Target, an intradiol ring-cleavage dioxygenase from Pseudomonadota: MLPTRRSLLTAFLALPTLPVAGRAAAQFLPPTPACGDEHDLTLARTAGPFYKPEAPLRHELAGDAPNGERITLAGYVLDARCRPVADSLVEIWHADETGAYDNDGFRLRGHQMTDERGRWWFATVVPALYPGRTRHYHFRVRRPGAAILTTQLFFPNEPENDRDRLYAPELLLDIRPTADGKFGRFDFVV

Starting design, a 64-residue minibinder: RDPDELTNSELLAFVRRLMDLPANSGDFRRLLARARRRAKNSKDPDRSSFLDLVVRRAEARAAQ

Predicted structure:
């Protein structure tokens, strides 16, 4: 007997939440959402003044800010046809839980290359609301042979979003709570 | 002073100082005027656009 629609939904709702560990969360990402229905290339935003080149190759940033709220960020790099793209650069930098950027070193800065399935992830902390800007992460993304995308990702339900001219709803992280903090999902289309 | 001579740490400290001041204070008005000059005079477009966002936020506080 084929499972009923209600039985299938119950089985899917019984699936465990994705793990909060950075690498494990990336390994269990659900299938790529249909980005071909209404998708555009991911919007570009300014780097701002605090970008530093040559951030180290690493996924684990949260140890740089031990008092920060833990969050895992993960997703795909996709081409315009929604196909995952391996060996793409994904680089992050952001403020810590006090609103400070490390301009002398590489705290809360890192880069990686997407895996063979086009996946990326960082284990980091939630940045503070910095005066003059809503809460955000900075990213740089480059698929092989292409121009770099520089952009920012934003948090949902931030009152300051309405006051930040760089905010766009297309750049919202899909945030959910986890046992150890938060998980944020975003797929770059480049 | 040339705004492009500030380090990024000095720029952050300046913005934090401005935004922590009461919007009706003389120090706030003085630092806001300095932020406007720095935004206008910077030759770094990333710094100029960042300072423009800060100035607009500070002006909105002062209008409250």
């Amino acid at each position: 007997m084929l499972p009923t629609r209600r039985s299938l939904l119950t089985a899917f709702l019984a699936l465990p939440t994705l793990p909060v560990a950075g690498r494990a969360a990336a390994q269990f990402l659900p299938p790529t959402p249909a980005c071909g229905d209404e998708h555009d290339l991911t919007l570009a935003r300014t780097a701002g003044p605090f970008y530093k080149p040559e951030a180290p190759l690493r996924h684990e940033l949260a140890g740089d800010a031990p008092n920060g709220e833990r969050i895992t960020l993960a997703g795909y790099v996709l081409d315009a046809r929604c196909r995952p793209v391996a060996d793409s650069l994904v680089e992050i930098w952001h403020a810590d839980e006090t609103g400070a950027y490390d301009n002398d070193g590489f705290r809360l800065r890192g880069h990686q290359m997407t895996d063979e399935r086009g996946r990326w992830w960082f284990a980091t902390v939630v940045p503070a609301l910095y005066p003059g800007r809503t809460r955000h992460y900075h990213f740089r993304v480059r698929r092989p042979g292409a121009a770099i995308l520089t952009t920012q990702l934003f948090f949902p339900n931030e009152p300051e979003n309405d006051r930040d001219r760089l905010y766009a709803p297309e750049l919202l992280l899909d945030i959910r709570p986890t046992a150890d903090g938060k998980f944020g999902r975003f797929d770059f289309v480049v | 002073r040339d705004p492009d001579e500030l380090t990024n740490s000095e720029l952050l400290a300046f913005v934090r100082r401005l935004m922590d001041l009461p919007a009706n204070s003389g120090d706030f008005r003085r630092l806001l005027a300095r932020a406007r000059r720095r935004a206008k005079n910077s030759k770094d477009p990333d710094r100029s656009s960042f300072l423009d966002l800060v100035v607009r936020r500070a002006e909105a506080r002062a209008a409250q």

The site on the target consisted mostly of loops: T46 to F50, T98 to Y101 with N103 and D104, Y130 to R133, and D164 to L166, along with helical residues E160 and R163. It mixed aromatic and proline rings with polar and charged groups.

All structures and changes in binding described here were computed, with none measured experimentally. Each step mutated the incumbent, the best design up to that point. The starting design had no reliable placement on the target, so its residues had no assignable contacts.

## Step 1: D46I and L53Q

Two mutations in binder helix 3 exchanged an acid for a hydrophobic residue and a leucine for an amide. Predicted affinity fell. The variant could not be placed reliably either, leaving the loss unexplained.

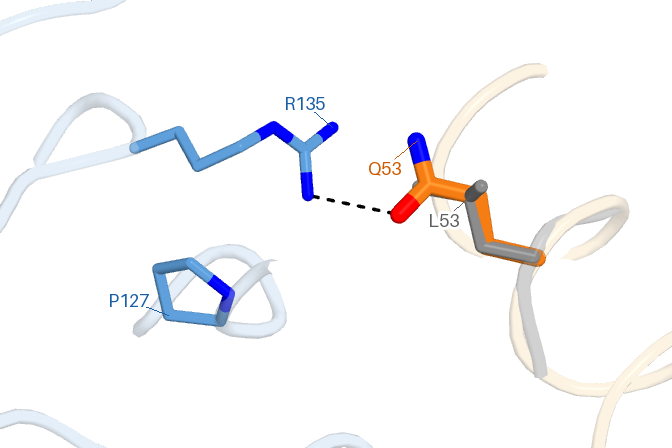
L53Q near target P127 and R135, with the old binder overlaid on the new pose (old side chain gray, new one orange, target residues blue). In every panel, a dashed line is a polar contact in that particular model; the description keeps to bonds found in a majority of the models.

## Step 2: A60G

A60G removed a methyl group late in helix 3. It was predicted to be tolerated, with no gain, and was not kept. Glycine often destabilizes helices, but no cost was apparent here.

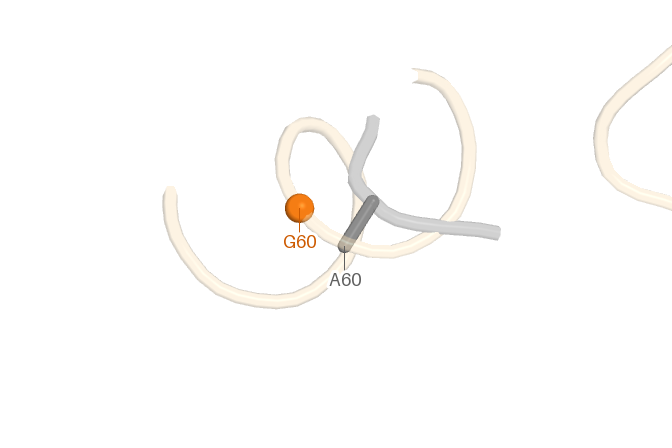
A60G, with no target residue near enough to draw.

## Step 3: D46I

D46I was next made alone. The variant was predicted to bind more weakly. This mutation could therefore do harm without L53Q, although there was no dependable pose to show why.

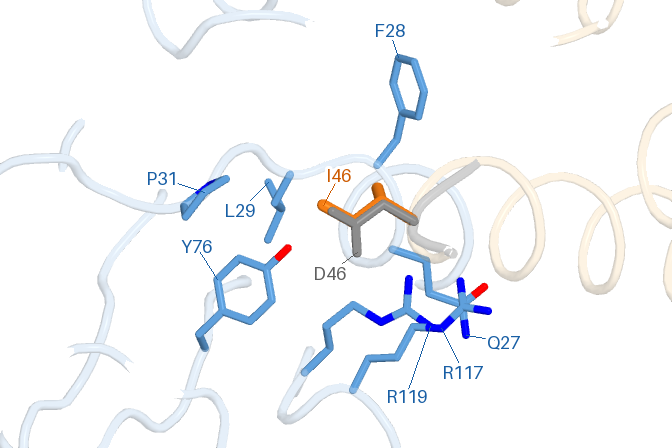
D46I with target F28, Y76, R117 and R119, the old binder overlaid on the new pose.

## Step 4: N8S and L12W

In helix 1, N8S shortened a polar side chain and L12W introduced a large aromatic ring. Predicted affinity was about unchanged and the placement remained uncertain, so the starting design stayed the incumbent.

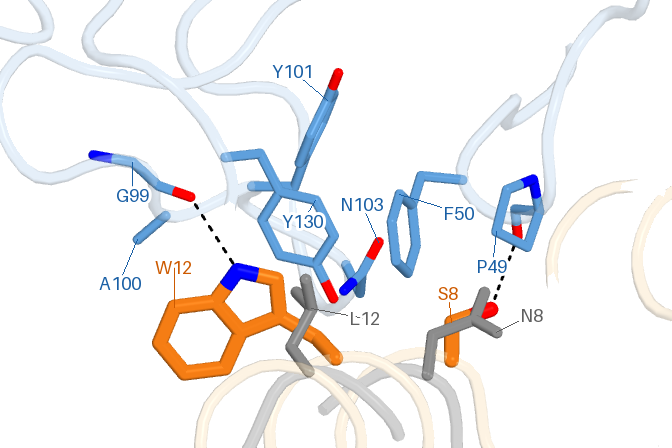
N8S and L12W with target P49, F50, Y101, N103 and Y130.

## Step 5: F50I

The binder's F50, in helix 3, became isoleucine. The mutation was predicted to be damaging. No trustworthy contacts explained this, but keeping the position hydrophobic was evidently not enough.

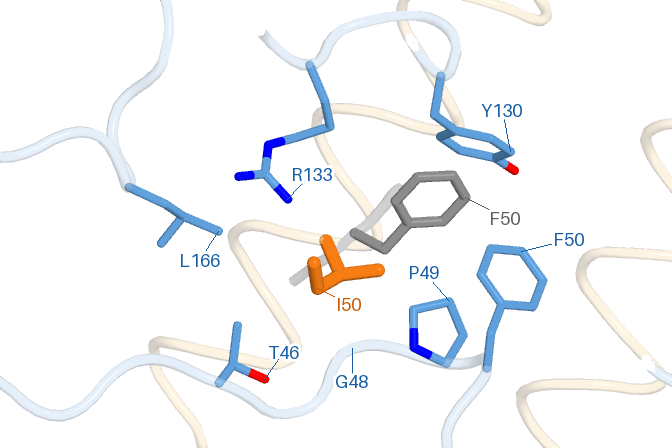
Binder F50I with target P49, F50, Y130 and L166.

## Step 6: R16T

R16T replaced a long, positive side chain in helix 1 with a short, branched one. Predicted affinity was lower. Lost reach or charge may have mattered, though the pose was too uncertain to tell.

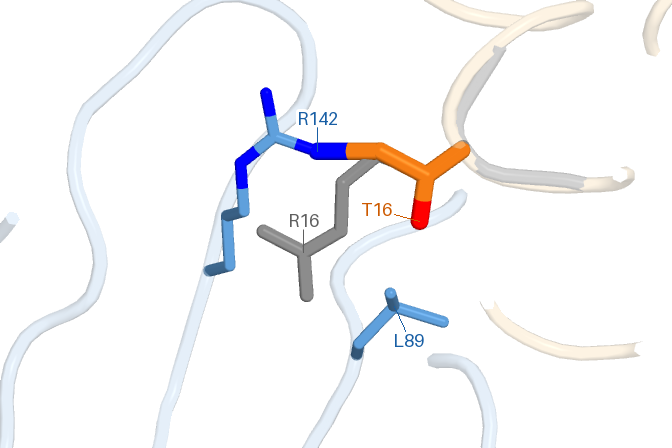
R16T with target L89 and R142, the old binder overlaid on the new pose.

## Step 7: R47V and F50D

This pair removed a positive charge from helix 3 and put an acid in place of its aromatic ring. The variant was predicted to bind more weakly. With no settled pose, neither mutation could be singled out.

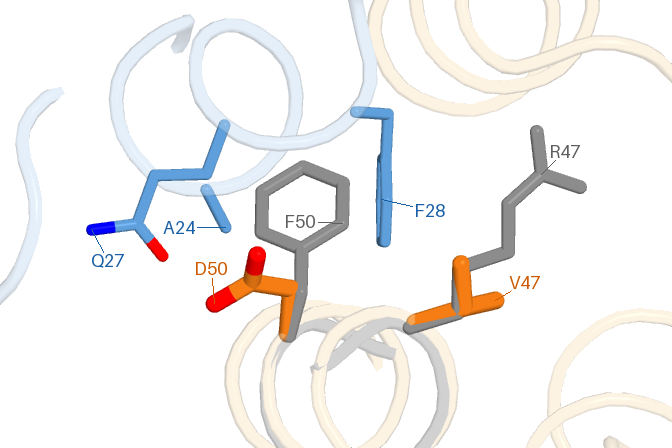
R47V and F50D with target A24, Q27 and F28, the old binder overlaid on the new pose.

## Step 8: S9Q and R16S

In helix 1, S9 was lengthened to glutamine and R16 shortened to serine. Predicted affinity dropped. Contacts remained undefined; the result agreed with step 6 in suggesting a role for the arginine, but S9Q may have contributed.

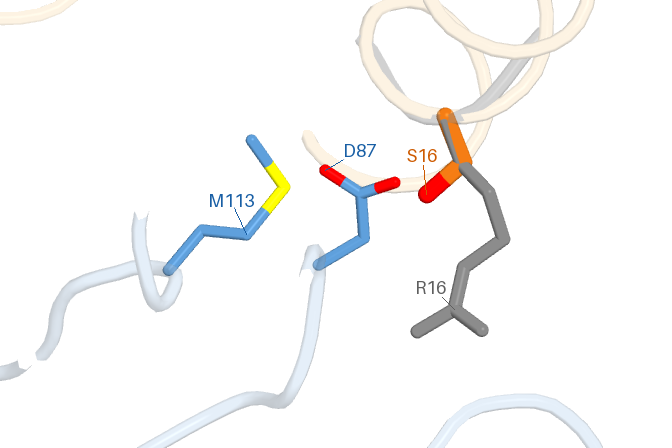
R16S with target D87 and M113, the old binder overlaid on the new pose.

## Step 9: L53F and R56E

L53F added an aromatic ring to helix 3, while R56E reversed a charge about a turn away. Together they were predicted to be tolerated. They brought neither a gain nor a clear binding mode and were left behind.

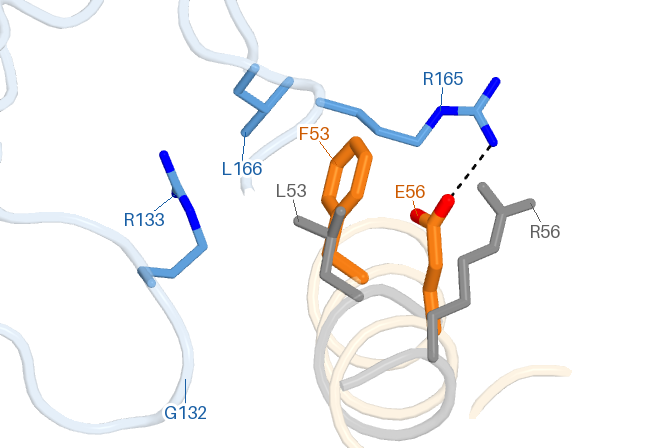
L53F and R56E with target G132, R133, R165 and L166.

## Step 10: S9T

S9T kept the hydroxyl and added a methyl group. Predicted affinity stayed about level, and the incumbent remained. The new threonine only grazed target N103, probably too lightly to matter.

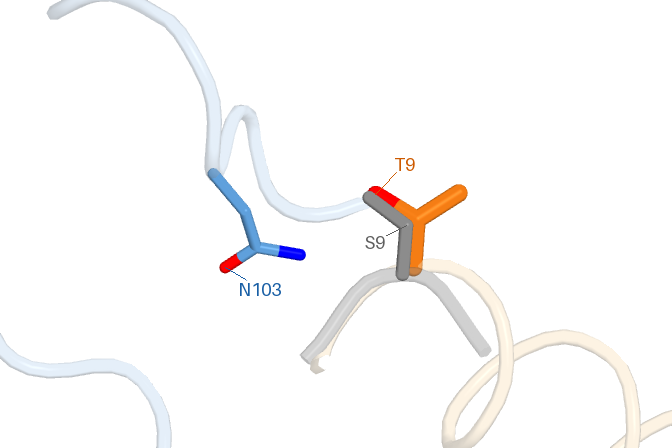
S9T beside target N103.

## Step 11: F50L and R57M

Binder F50 and R57, both in helix 3, gave way to nonpolar side chains without rings. The pair was predicted to be damaging. It echoed the losses at position 50 in steps 5 and 7, but no reliable contacts separated the two mutations.

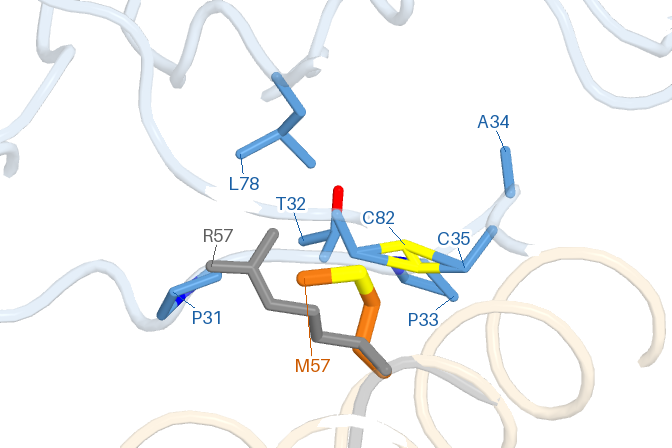
R57M with target P31, P33, L78 and C82, the old binder overlaid on the new pose.

## Step 12: N8P

Binder N8, early in helix 1 and without any established partner, became proline. Predicted affinity rose, and the variant became the incumbent.

The binder now had a credible pose, with P8 resting against target F50 and N103. Proline is well accommodated at the start of a helix, and its ring offers a compact nonpolar surface to aromatic neighbours. It may have both steadied the helix end and improved the fit against target F50.

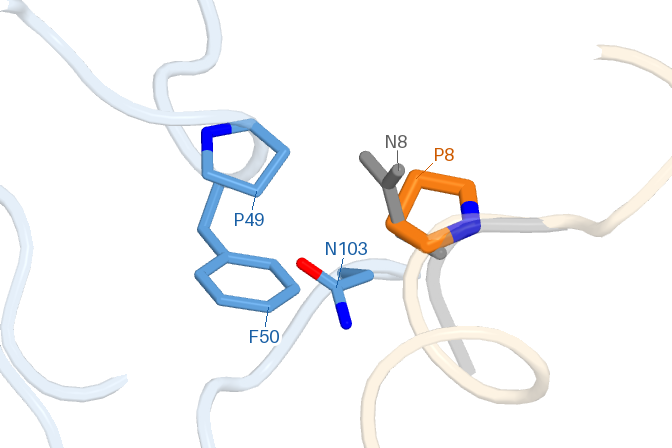
N8P with target P49, F50 and N103.

## Step 13: L12Q

In the new incumbent, binder L12 lay against target F50, A100 and Y130. With glutamine in its place, the design was predicted to bind much more tightly, and the mutation was carried forward.

Q12 retained those neighbours, added target Y101 and formed a hydrogen bond to its backbone. Elsewhere, binder L11 came into contact with target F50, while binder S9 lost a hydrogen bond to target N103. Glutamine probably suited this spot because its methylene groups preserved the packing while its amide satisfied a loop backbone group, which a leucine side chain cannot do.

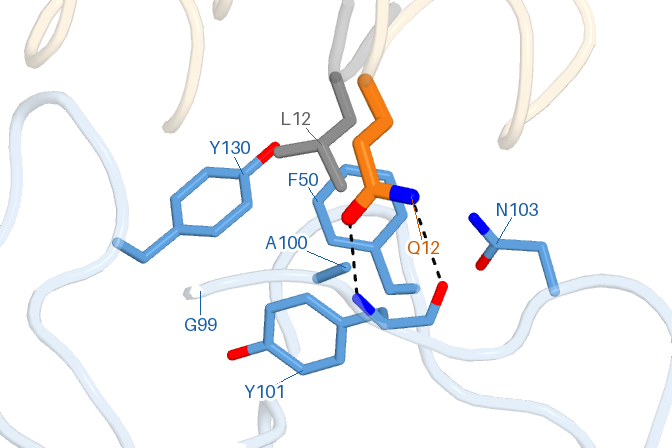
L12Q with target F50, A100, Y101 and Y130.

## Step 14: Q12K and F50L

Q12K replaced the glutamine bonded to the backbone of target Y101, and F50L replaced the binder ring that touched target P49, F50 and Y130. Predicted affinity fell sharply, and the incumbent stood.

The variant could no longer be placed with confidence. Lysine plausibly lost the amide's hydrogen bond and pushed a charge among aromatic rings. However, F50L had also been part of the unfavorable pair in step 11, so either or both could have been responsible.

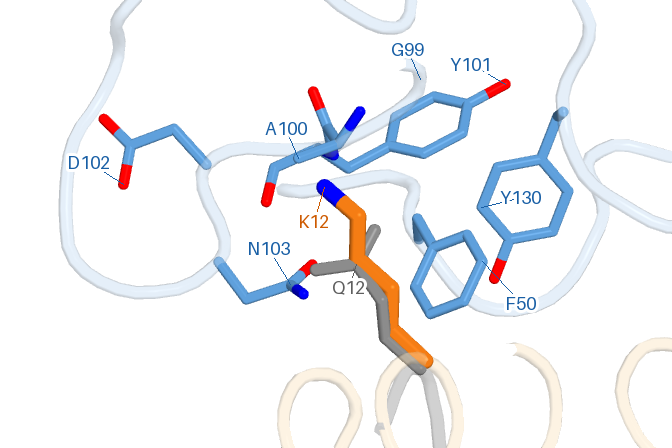
Q12K with target F50, A100, Y101 and Y130, the variant overlaid on the earlier design's pose.

## Step 15: S9N and S49E

Two binder serines were enlarged: S9 in helix 1, which just brushed target N103 and D104, and S49 in helix 3, which hardly reached target T46. The pair was predicted to be advantageous and entered the incumbent.

N9 formed hydrogen bonds to target N103 and D104, and E49 settled against target T46. Binder R57 also gained contact with target R163. The longer polar side chains seemed to span gaps that serine left open, although their separate contributions were not resolved.

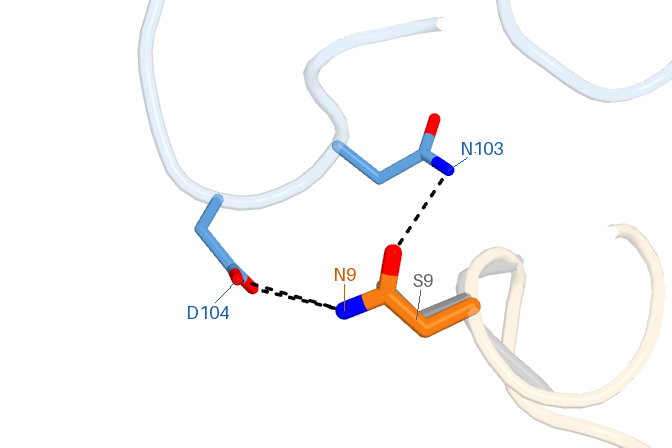
S9N with target N103 and D104.

## Step 16: M19K and F50N

Binder M19, in helix 1 against target P131, became lysine, and binder F50, against target P49 and Y130, became asparagine. Predicted affinity was higher, and both mutations were kept.

K19 still touched target P131, presumably through its hydrocarbon stem. N50 kept both neighbours and added a hydrogen bond to target Y130. Binder V15 now reached target Y130 and P131, and binder D46 reached target P49. A smaller, neutral, hydrogen-bonding residue at position 50 may have let the helices sit closer. Isoleucine, leucine and aspartate each lacked part of that combination, but they were tried in other backgrounds, and M19K could share the credit.

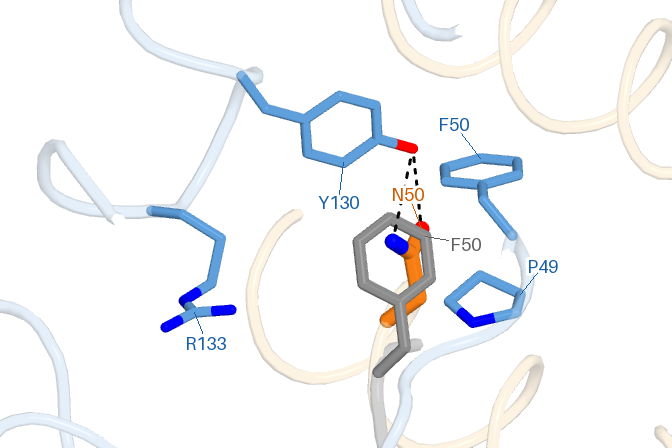
Binder F50N with target P49, F50, Y130 and R133.

## Step 17: P8V and R57L

P8V replaced the proline against target F50 and N103. R57L replaced the helix 3 arginine that lay along target G132 and R163 and formed a salt bridge with target E160. The variant was predicted to bind far more weakly and was discarded.

V8 kept the proline's partners, whereas L57 retained only target G132. Binder R16 also lost a hydrogen bond to the backbone of target G99. The missing salt bridge was a likely cause, though losing proline's rigidity may have mattered too.

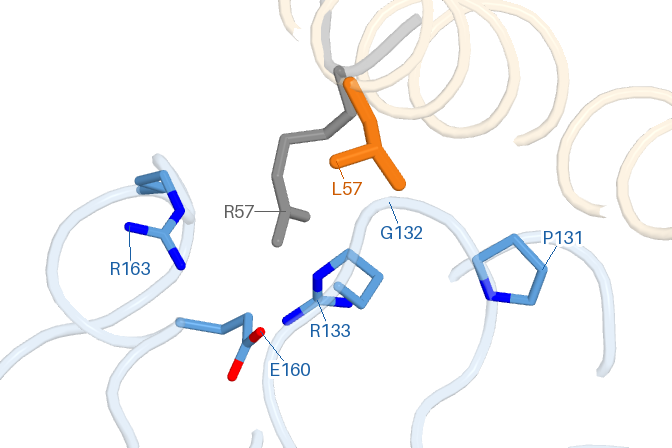
R57L with target G132, E160 and R163.

## The final design

The best design overall was the incumbent from step 16: RDPDELTPNELQAFVRRLKDLPANSGDFRRLLARARRRAKNSKDPDRSENLDLVVRRAEARAAQ

It carried N8P, S9N, L12Q, M19K, S49E and F50N. Its interface was modelled with confidence, and its predicted affinity was far higher than that of the starting design.

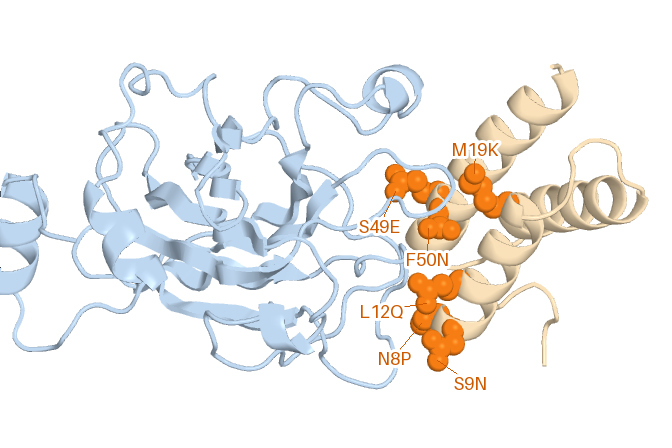
The whole final complex, with the target pale blue, the binder pale orange and side chains that differ from the start as orange spheres.

## What the target wanted

On binder helix 1, the predictions favored proline at position 8 against target F50, and glutamine at 12 reaching the backbone of target Y101. These were the gains traced to single mutations. Asparagine at 9, bonded to target N103 and D104, was favored as part of a pair. Binder L11, V15 and K19 supplied hydrocarbon surface to the rings of target P49, F50, Y130 and P131, while binder R16 bonded to the backbone of target T98 and G99.

On helix 3, the favored designs had glutamate at 49 and asparagine at 50, hydrogen-bonded in the final model to target T46 and Y130 respectively, and arginine at 57 paired with target E160. Support for these came from double mutations. Binder D46 covered target G48 and P49, binder L53 met target R133, R165 and L166, and binder V54 touched target P131. Binder R56 remained near the like charge of target R165, but reversing it alongside L53F had brought no gain in the starting design.

The predictions argued against isoleucine at binder position 46 or 50 and against shortening R16. With less certainty about the individual mutations, they also disfavored lysine at 12, leucine or aspartate at 50, and nonpolar replacements for R57. Overall, they favored side chains that could lie against the target's rings while offering polar groups to its loops.